The starting design was a 126-residue nanobody directed against PurS, a subunit of phosphoribosylformylglycinamidine synthase, from the Terrabacteria group. It sat with its CDR3 loop across a helix and a strand of the target, while CDR1 made a smaller contribution. All structures and binding effects described here were computed, and none was tested by experiment.

Target sequence: MEETFSVRVDVMLRQEINDPQGLAIANGLRELGYHEVSKVRAGKRIDLQLRAENAEDAITKADSMASSLLANLVIEDYSITLI

Starting nanobody sequence: QVQLVESGGGSVQAGGSLRLSCAASGNIGIINTIGWFRQAPGKEREGVAALYIGNGNTYYADSVKGRFTVSLDNAKNTVYLQMNSLKPEDTALYYCAASRGTYSGFWYFIKIYGYWGQGTQVTVSA

Predicted complex (target, then binder):
């Protein structure tokens, strides 16, 4: 019997990859007076619902989706959480 | 392609200690989770411990908590499993495994691990 699971996939650039969005955010914060900011990294949080037989099946399906579409595995890492 | 090679297995008396090593080579930059699994004769393979490389978080099966410690040596690309206070029920073939992602609460789930070593035998005598 299949159930609906809510899954969160967090996608971030790998540490060695330049992050222009993070740099822009850091510069904006400094312009607003937050000079204590040294580094900002930005990524994507993708929340999705899917049908699966159980939690382990849901994670397996989400892993396949992340590696196939949601993350560019050349430059990004991903983390999966059941919510 | 990632290769994992386990070492450090052997025979020890109950109460003793062993340290297993898992040396990773190849395209290891894509790996974010290293897990240790074990399989005793006639039983299914089970999760023992895991480490998330990015944040350093570690996880343990209840049966080994307080006795086993997983750690990472980034310079050697090697993950260790320190096994203390060993019991006869710890006897098993121990595997190192790796995954590209991290999985909150599911570190023990075999199907998320895409890379596996060939295993190292640990035998604990009474």
């Amino acid at each position: 019997m299949e159930e609906t699971f809510s899954v969160r996939v967090d996608v971030m650039l790998r540490q060695e990859i330049n992050d222009p969005q993070g740099l822009a955010i850091a510069n904006g914060l400094r312009e607003l007076g937050y000079h204590e900011v040294s580094k900002v990294r930005a990524g994507k949080r993708i929340d999705l619902q899917l049908r699966a037989e159980n939690a382990e099946d849901a994670i397996t399906k989400a892993d396949s989706m992340a590696s196939s579409l949601l993350a560019n595995l050349v430059i990004e890492d991903y983390s999966i959480t059941l919510i | 392609q990632v290769q994992l090679v386990e070492s450090g297995g052997g025979s020890v008396q109950a109460g003793g200690s062993l340290r297993l090593s898992c040396a990773a080579s190849g395209n290891i930059g894509i790996i974010n989770t290293i897990g240790w699994f074990r399989q005793a004769p006639g039983k299914e393979r089970e999760g023992v411990a895991a480490l998330y490389i990015g944040n350093g978080n570690t996880y343990y099966a209840d049966s080994v908590k307080g006795r086993f410690t997983v750690s990472l040596d980034n310079a050697k690309n090697t993950v260790y499993l320190q096994m203390n206070s060993l019991k006869p029920e710890d006897t098993a073939l121990y595997y190192c495994a790796a995954s590209r992602g991290t999985y909150s609460g599911f570190w023990y789930f075999i199907k998320i691990y895409g890379y596996w070593g060939q295993g190292t035998q640990v035998t604990v005598s009474a």

Residues are numbered sequentially along each chain, not by an antibody scheme. In CDR3, Thr102 and Ser104 formed backbone hydrogen bonds with Ile80 of the target strand, and Tyr103 hydrogen-bonded to Asp63 of the helix. The binder's Phe106 lay against target residues Ala55, Glu56, Ile59 and Leu82, and its Phe109 met Glu56. Binder Arg100 rested on the target's Leu73, close to the similarly charged Arg14, while Asn32 of CDR1 hydrogen-bonded to target Asp77. Each candidate carried one mutation in the binder and was compared with the parent, the best design up to that point.

In the computational screen, Ser104Met was predicted to leave binding about the same. Like serine, this CDR3 methionine made a backbone hydrogen bond to target Ile80 and lay against Thr81, while binder Thr102 picked up a contact with target Ser79. A bond between backbones needs no particular side chain, and the longer one found no new partner. Serine was retained.

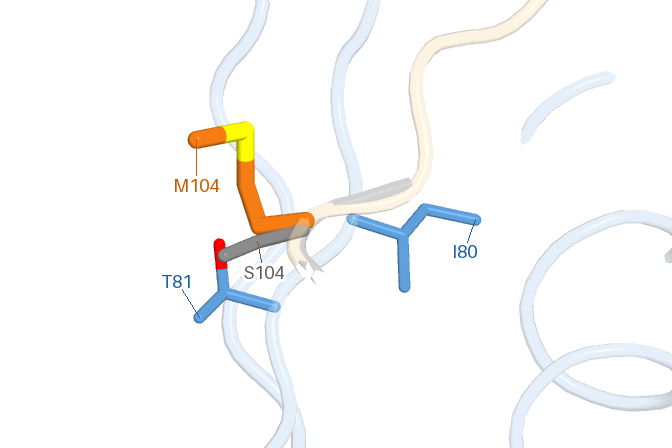
Ser104Met beside target Ile80 and Thr81, with the old side chain in gray, the new one in orange and target residues in blue. In every panel, a dashed line is a polar contact in that particular model; the discussion ignores those that don't recur across predictions.

For Ile30Glu, in CDR1, the computed result was near parity with the parent. The isoleucine had only grazed the target's Arg14. A glutamate might in principle pair with that arginine, but this one made no lasting contact with the target. The parent was unchanged.

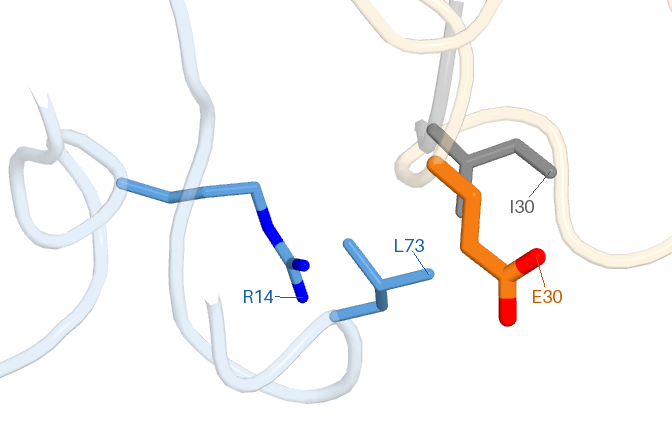
Ile30Glu with target Arg14 and Leu73.

When Phe106Trp was introduced into CDR3, modelled binding was essentially unaltered. Tryptophan covered the same target residues as phenylalanine: Ala55, Glu56, Ile59 and Leu82. This largely nonpolar patch between helix and strand appeared to accept a larger aromatic ring without rewarding it, and phenylalanine stayed.

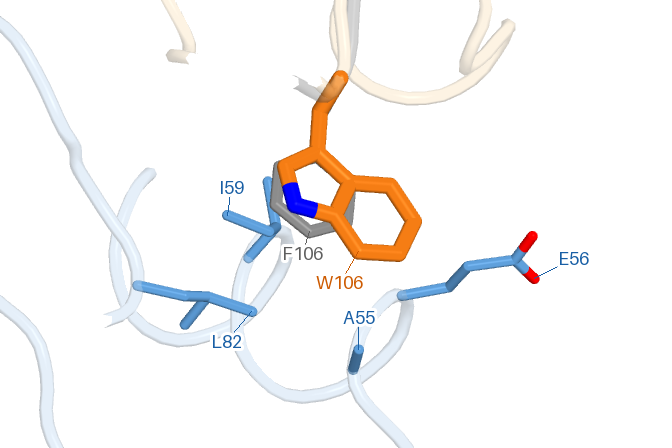
Phe106Trp against target Ala55, Glu56, Ile59 and Leu82.

Given Gly29Val, the model expected improved binding. This CDR1 position only brushed target Arg14 both before and after, and the contacts that changed were in CDR3. There, Phe109 gained the target's Ala55 and Ile59, Phe106 lost Ala55, and Ser104 gave up its hydrogen bond to Ile80 and its contact with Thr81. Valine restricts a backbone more than glycine does and may have altered how the loops settled, although the contacts offered no direct explanation. This candidate became the parent.

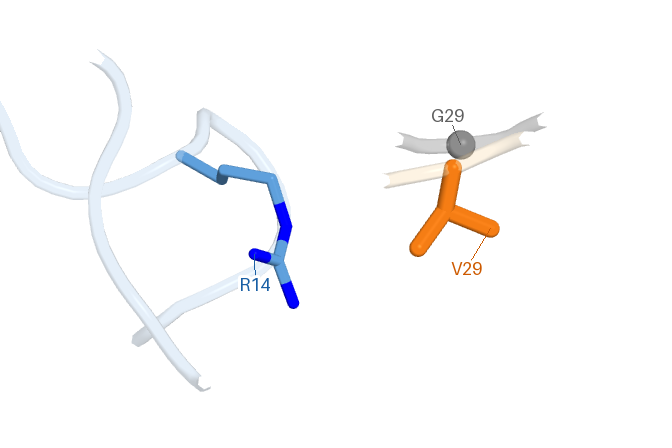
Gly29Val near target Arg14.

With Tyr103Glu, the binder was predicted to grip the target far more loosely. The CDR3 tyrosine had hydrogen-bonded to target Asp63 while lying against that residue and Ile80. The mutant could not be placed reliably, so its contacts were unknown. Plausibly, glutamate both removed a useful ring and brought a negative charge toward the aspartate. The mutation was discarded.

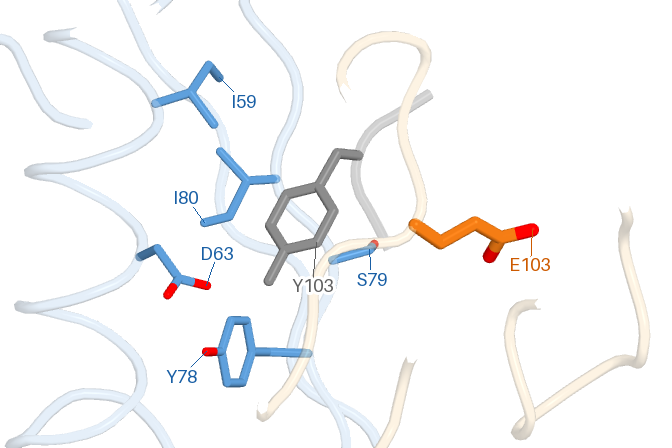
Tyr103Glu with target Ile59, Asp63, Tyr78, Ser79 and Ile80.

The screen predicted that Ile110Asn would weaken binding. This CDR3 isoleucine had made only glancing contact with target Glu56, and asparagine made none that persisted. Elsewhere, the shifts seen with Gly29Val were reversed: Phe109 lost the target's Ala55 and Ile59, Phe106 regained Ala55, and Ser104 returned to the strand. Isoleucine may therefore have helped to shape the loop, and it was kept.

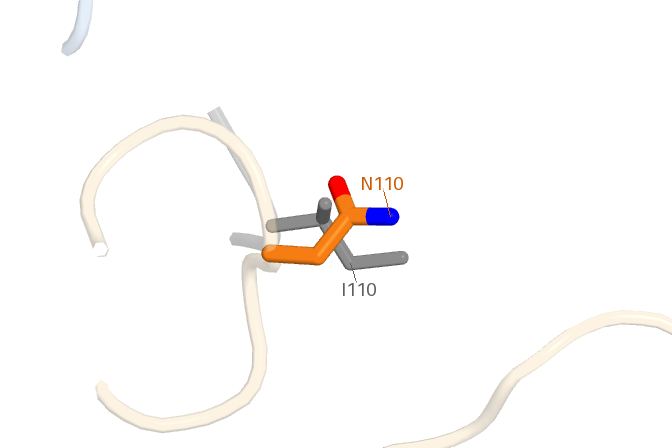
Ile110Asn, with no target residue close enough to be drawn.

For Arg100Ile, also in CDR3, the calculation gave a loss relative to the parent. Arginine had by now been lying against both Leu73 and Tyr78 of the target, whereas isoleucine reached only Tyr78. Ser104 again recovered its contacts with the strand. The shorter, branched side chain seemed a poorer fit for this surface, and it was not adopted.

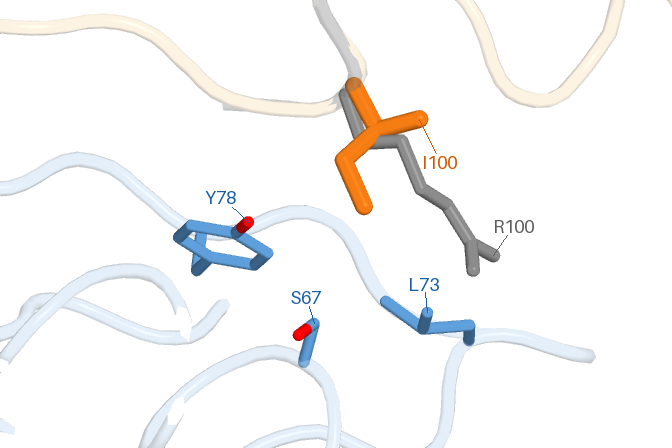
Arg100Ile with target Ser67, Leu73 and Tyr78.

When Arg100His was introduced, predicted binding improved greatly. Histidine preserved the contacts with target Leu73 and Tyr78 and added Ser67 on the helix. CDR1 also engaged more fully, with Val29 meeting target Arg14 and Ile30 meeting Leu73. Removing a positive charge from the neighborhood of Arg14 may have helped, but isoleucine had done that too and fared worse. The likelier inference was that a compact, flat, mostly neutral ring suited the site. His100 joined Val29 in the new parent.

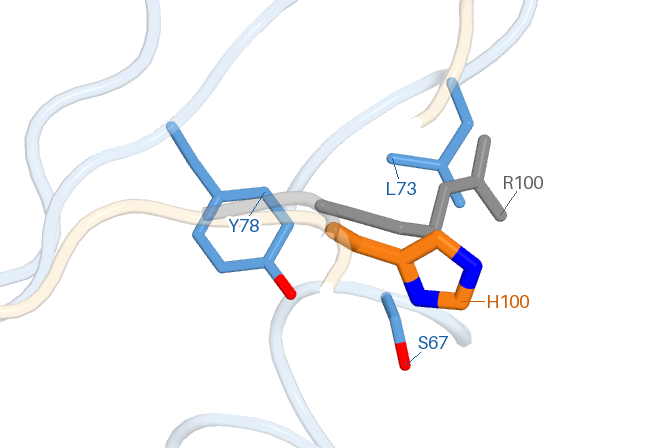
Arg100His with target Ser67, Leu73 and Tyr78.

Given Thr102Ser, the model expected diminished binding. Both residues formed backbone hydrogen bonds from CDR3 to target Tyr78 and Ile80. The losses appeared in CDR1, where Val29 left the target's Arg14 and Asn32 lost its hydrogen bond and contact with Asp77. Threonine's branched side chain favors an extended backbone and may have steadied the binder along the strand. It remained in place.

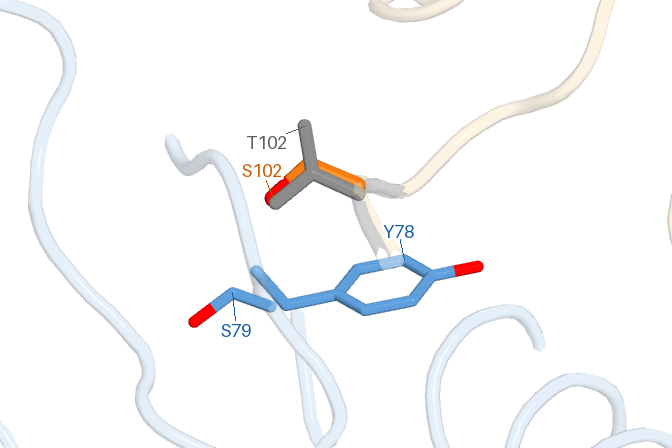
Thr102Ser beside target Tyr78 and Ser79.

With Ser104Thr, the predicted grip was looser than the parent's. Serine had only skimmed target Ile80 and Thr81, whereas threonine formed a backbone hydrogen bond to Ile80 and both touched and hydrogen-bonded to Thr81. Binder Thr102 also gained a hydrogen bond to target Ser79. These additions did not explain the decline, and they showed that a richer set of contacts need not mean a better design. Serine was again retained.

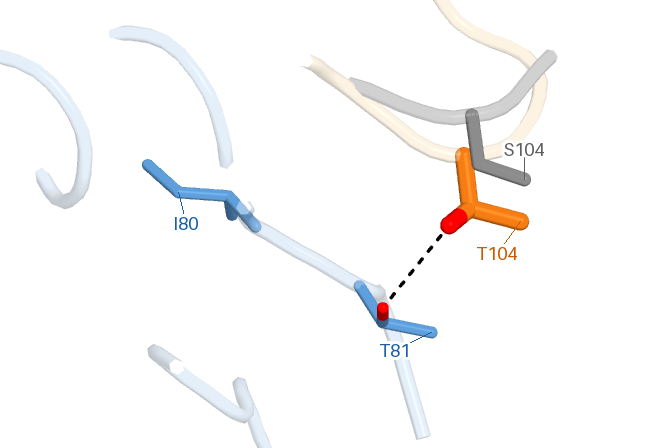
Ser104Thr beside target Ile80 and Thr81.

In the screen, Phe109Leu was predicted to strengthen binding. This CDR3 phenylalanine had covered Ala55, Glu56 and Ile59 on the target helix, and leucine kept Glu56 and Ile59. Its neighbors in the binder did more: Phe106 gained Ala55 and Glu56, and Tyr108 formed a hydrogen bond to Glu56. The smaller hydrophobic residue probably left room for both to settle against the helix. Leu109 was carried forward with Val29 and His100.

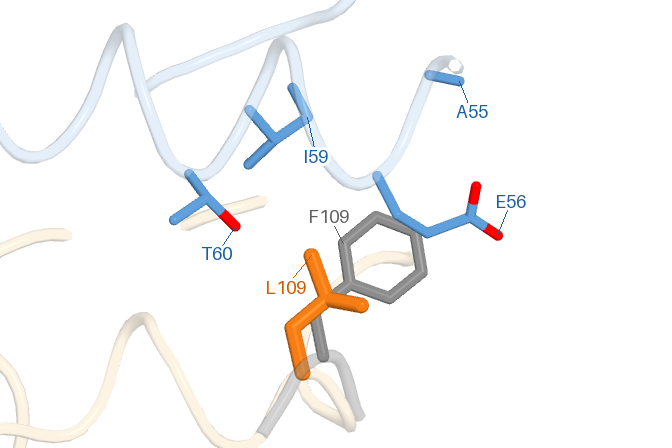
Phe109Leu against target Ala55, Glu56, Ile59 and Thr60.

For Leu109Ala, the computed result was a large loss relative to this parent. Alanine still touched target Glu56 but no longer reached Ile59, and binder Tyr108 lost its hydrogen bond to Glu56. Ser104 regained its contacts with the strand, without evident benefit. The three residues tried at position 109 suggested an optimum in size, large enough to reach Ile59 but not so large as to crowd the loop. Leucine stayed.

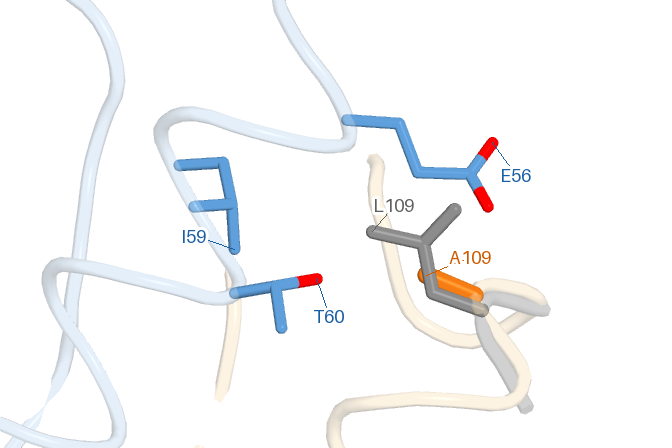
Leu109Ala with target Glu56, Ile59 and Thr60.

When Ile112Leu was introduced into CDR3, modelled binding remained much the same. Leucine kept the isoleucine's contact with target Asp63 and extended to Ile59. The two isomers are similar in bulk and hydrophobicity, and this part of the helix appeared to accept either. The parent kept isoleucine.

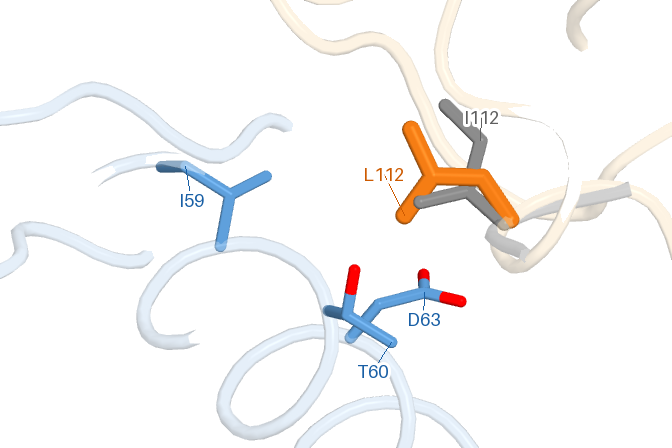
Ile112Leu against target Ile59, Thr60 and Asp63.

Given Ser99Lys, the model expected much weaker binding. This CDR3 serine had no persistent contact with the target, and lysine only approached Asp63 lightly, forming no salt bridge despite the opposite charges. Binder Ile30 lost target Leu73, while Tyr103 gained Ile59 and Ser104 regained its backbone bond to Ile80. A long, charged side chain may have disturbed the arrangement of the loops, though these shifts hardly accounted for the size of the loss. The mutation was dropped.

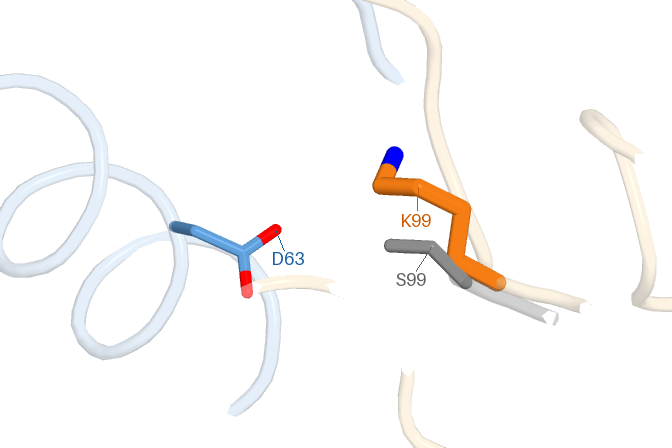
Ser99Lys near target Asp63.

With Phe106Leu, the binder was expected to hold the target far more loosely. Phenylalanine had spanned target Ala55, Glu56, Ile59 and Leu82, but leucine retained only Ile59. Binder Tyr108 lost its hydrogen bond to Glu56, and Ser104 moved back onto the strand. The substitution that had helped at position 109 thus did the opposite here, probably because bridging helix and strand required a broad ring. Phenylalanine was kept.

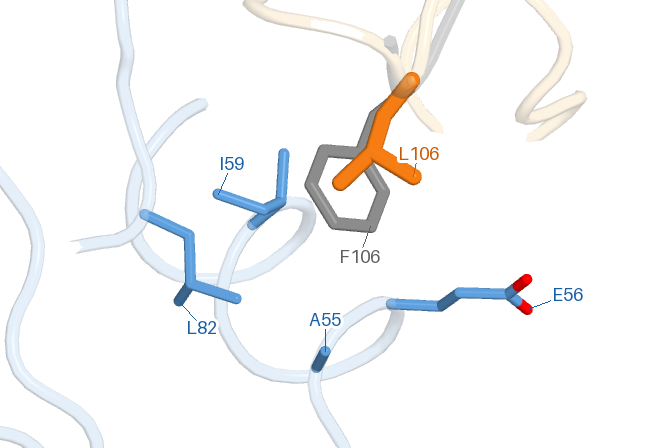
Phe106Leu with target Ala55, Glu56, Ile59 and Leu82.

The screen predicted little change in binding for Gly114Ala. Neither residue at this CDR3 position made sustained contact with the target, and the added methyl group seemed simply to be tolerated. The parent stood.

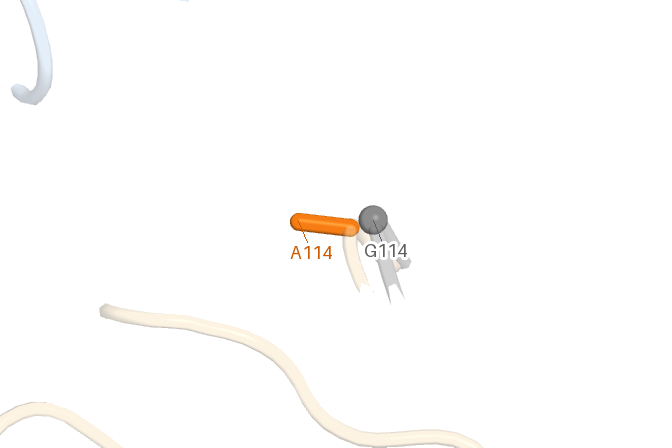
Gly114Ala, with no target residue near enough to be shown.

For Phe106Val, the modelled result was a large loss. Of the patch that phenylalanine had covered, valine merely grazed target Ile59. Binder Ile112 also lost target Asp63, although His100 made contact with Ser67 and Ser104 rejoined the strand. Together with the leucine and tryptophan candidates, this suggested that position 106 needed aromatic breadth as well as hydrophobicity. The mutation was not adopted.

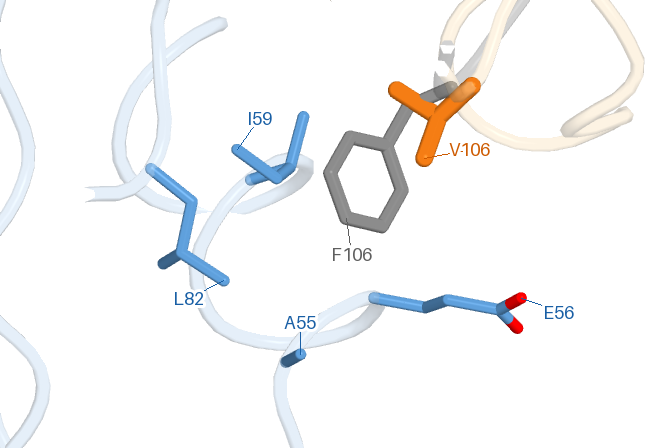
Phe106Val with target Ala55, Glu56, Ile59 and Leu82.

The best design overall was Gly29Val + Arg100His + Phe109Leu. It was predicted to bind far better than the starting nanobody, and its interface was modelled with confidence.

Final nanobody sequence: QVQLVESGGGSVQAGGSLRLSCAASGNIVIINTIGWFRQAPGKEREGVAALYIGNGNTYYADSVKGRFTVSLDNAKNTVYLQMNSLKPEDTALYYCAASHGTYSGFWYLIKIYGYWGQGTQVTVSA

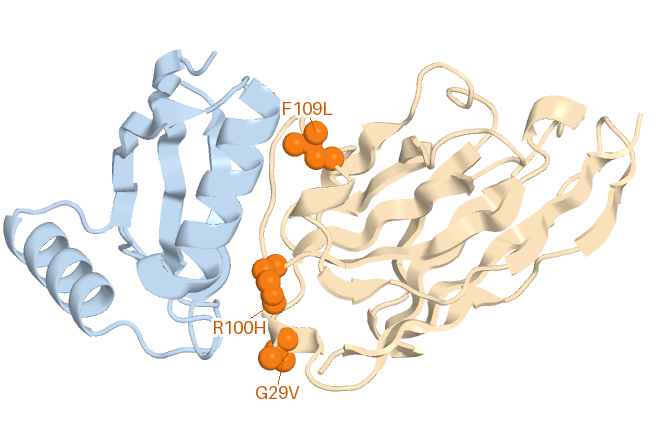
The final complex, with the target in pale blue, the binder in pale orange and the side chains that differ from the start as orange spheres.

Against this target, the predictions favored a CDR3 that covered the helix while bonding to the backbone of the strand. On the helix side, they called for a large aromatic residue at binder position 106, spanning target Ala55, Glu56, Ile59 and Leu82, and a medium-sized hydrophobic residue at 109, reaching Ile59. In that arrangement, binder Tyr108 hydrogen-bonded to target Glu56, Lys111 lay against Thr60, and either isoleucine or leucine at 112 met Asp63. Tyrosine was favored at 103, where it linked target Asp63 and Ile80, and threonine at 102, whose backbone bonded to Tyr78 and Ile80. Histidine best suited position 100, against target Leu73 and Tyr78. In CDR1, Ile30 met target Leu73 and Asn32 bonded to Asp77, while valine was preferred to glycine at 29, perhaps for indirect reasons.

The predictions argued against aliphatic replacements at 106, alanine at 109, serine at 102, isoleucine at 100, asparagine at 110, and the charges of glutamate at 103 or lysine at 99. They also gave no reason to pursue extra hydrogen bonds from position 104, whose bond to the strand reappeared in many poorer candidates and was absent from the best design.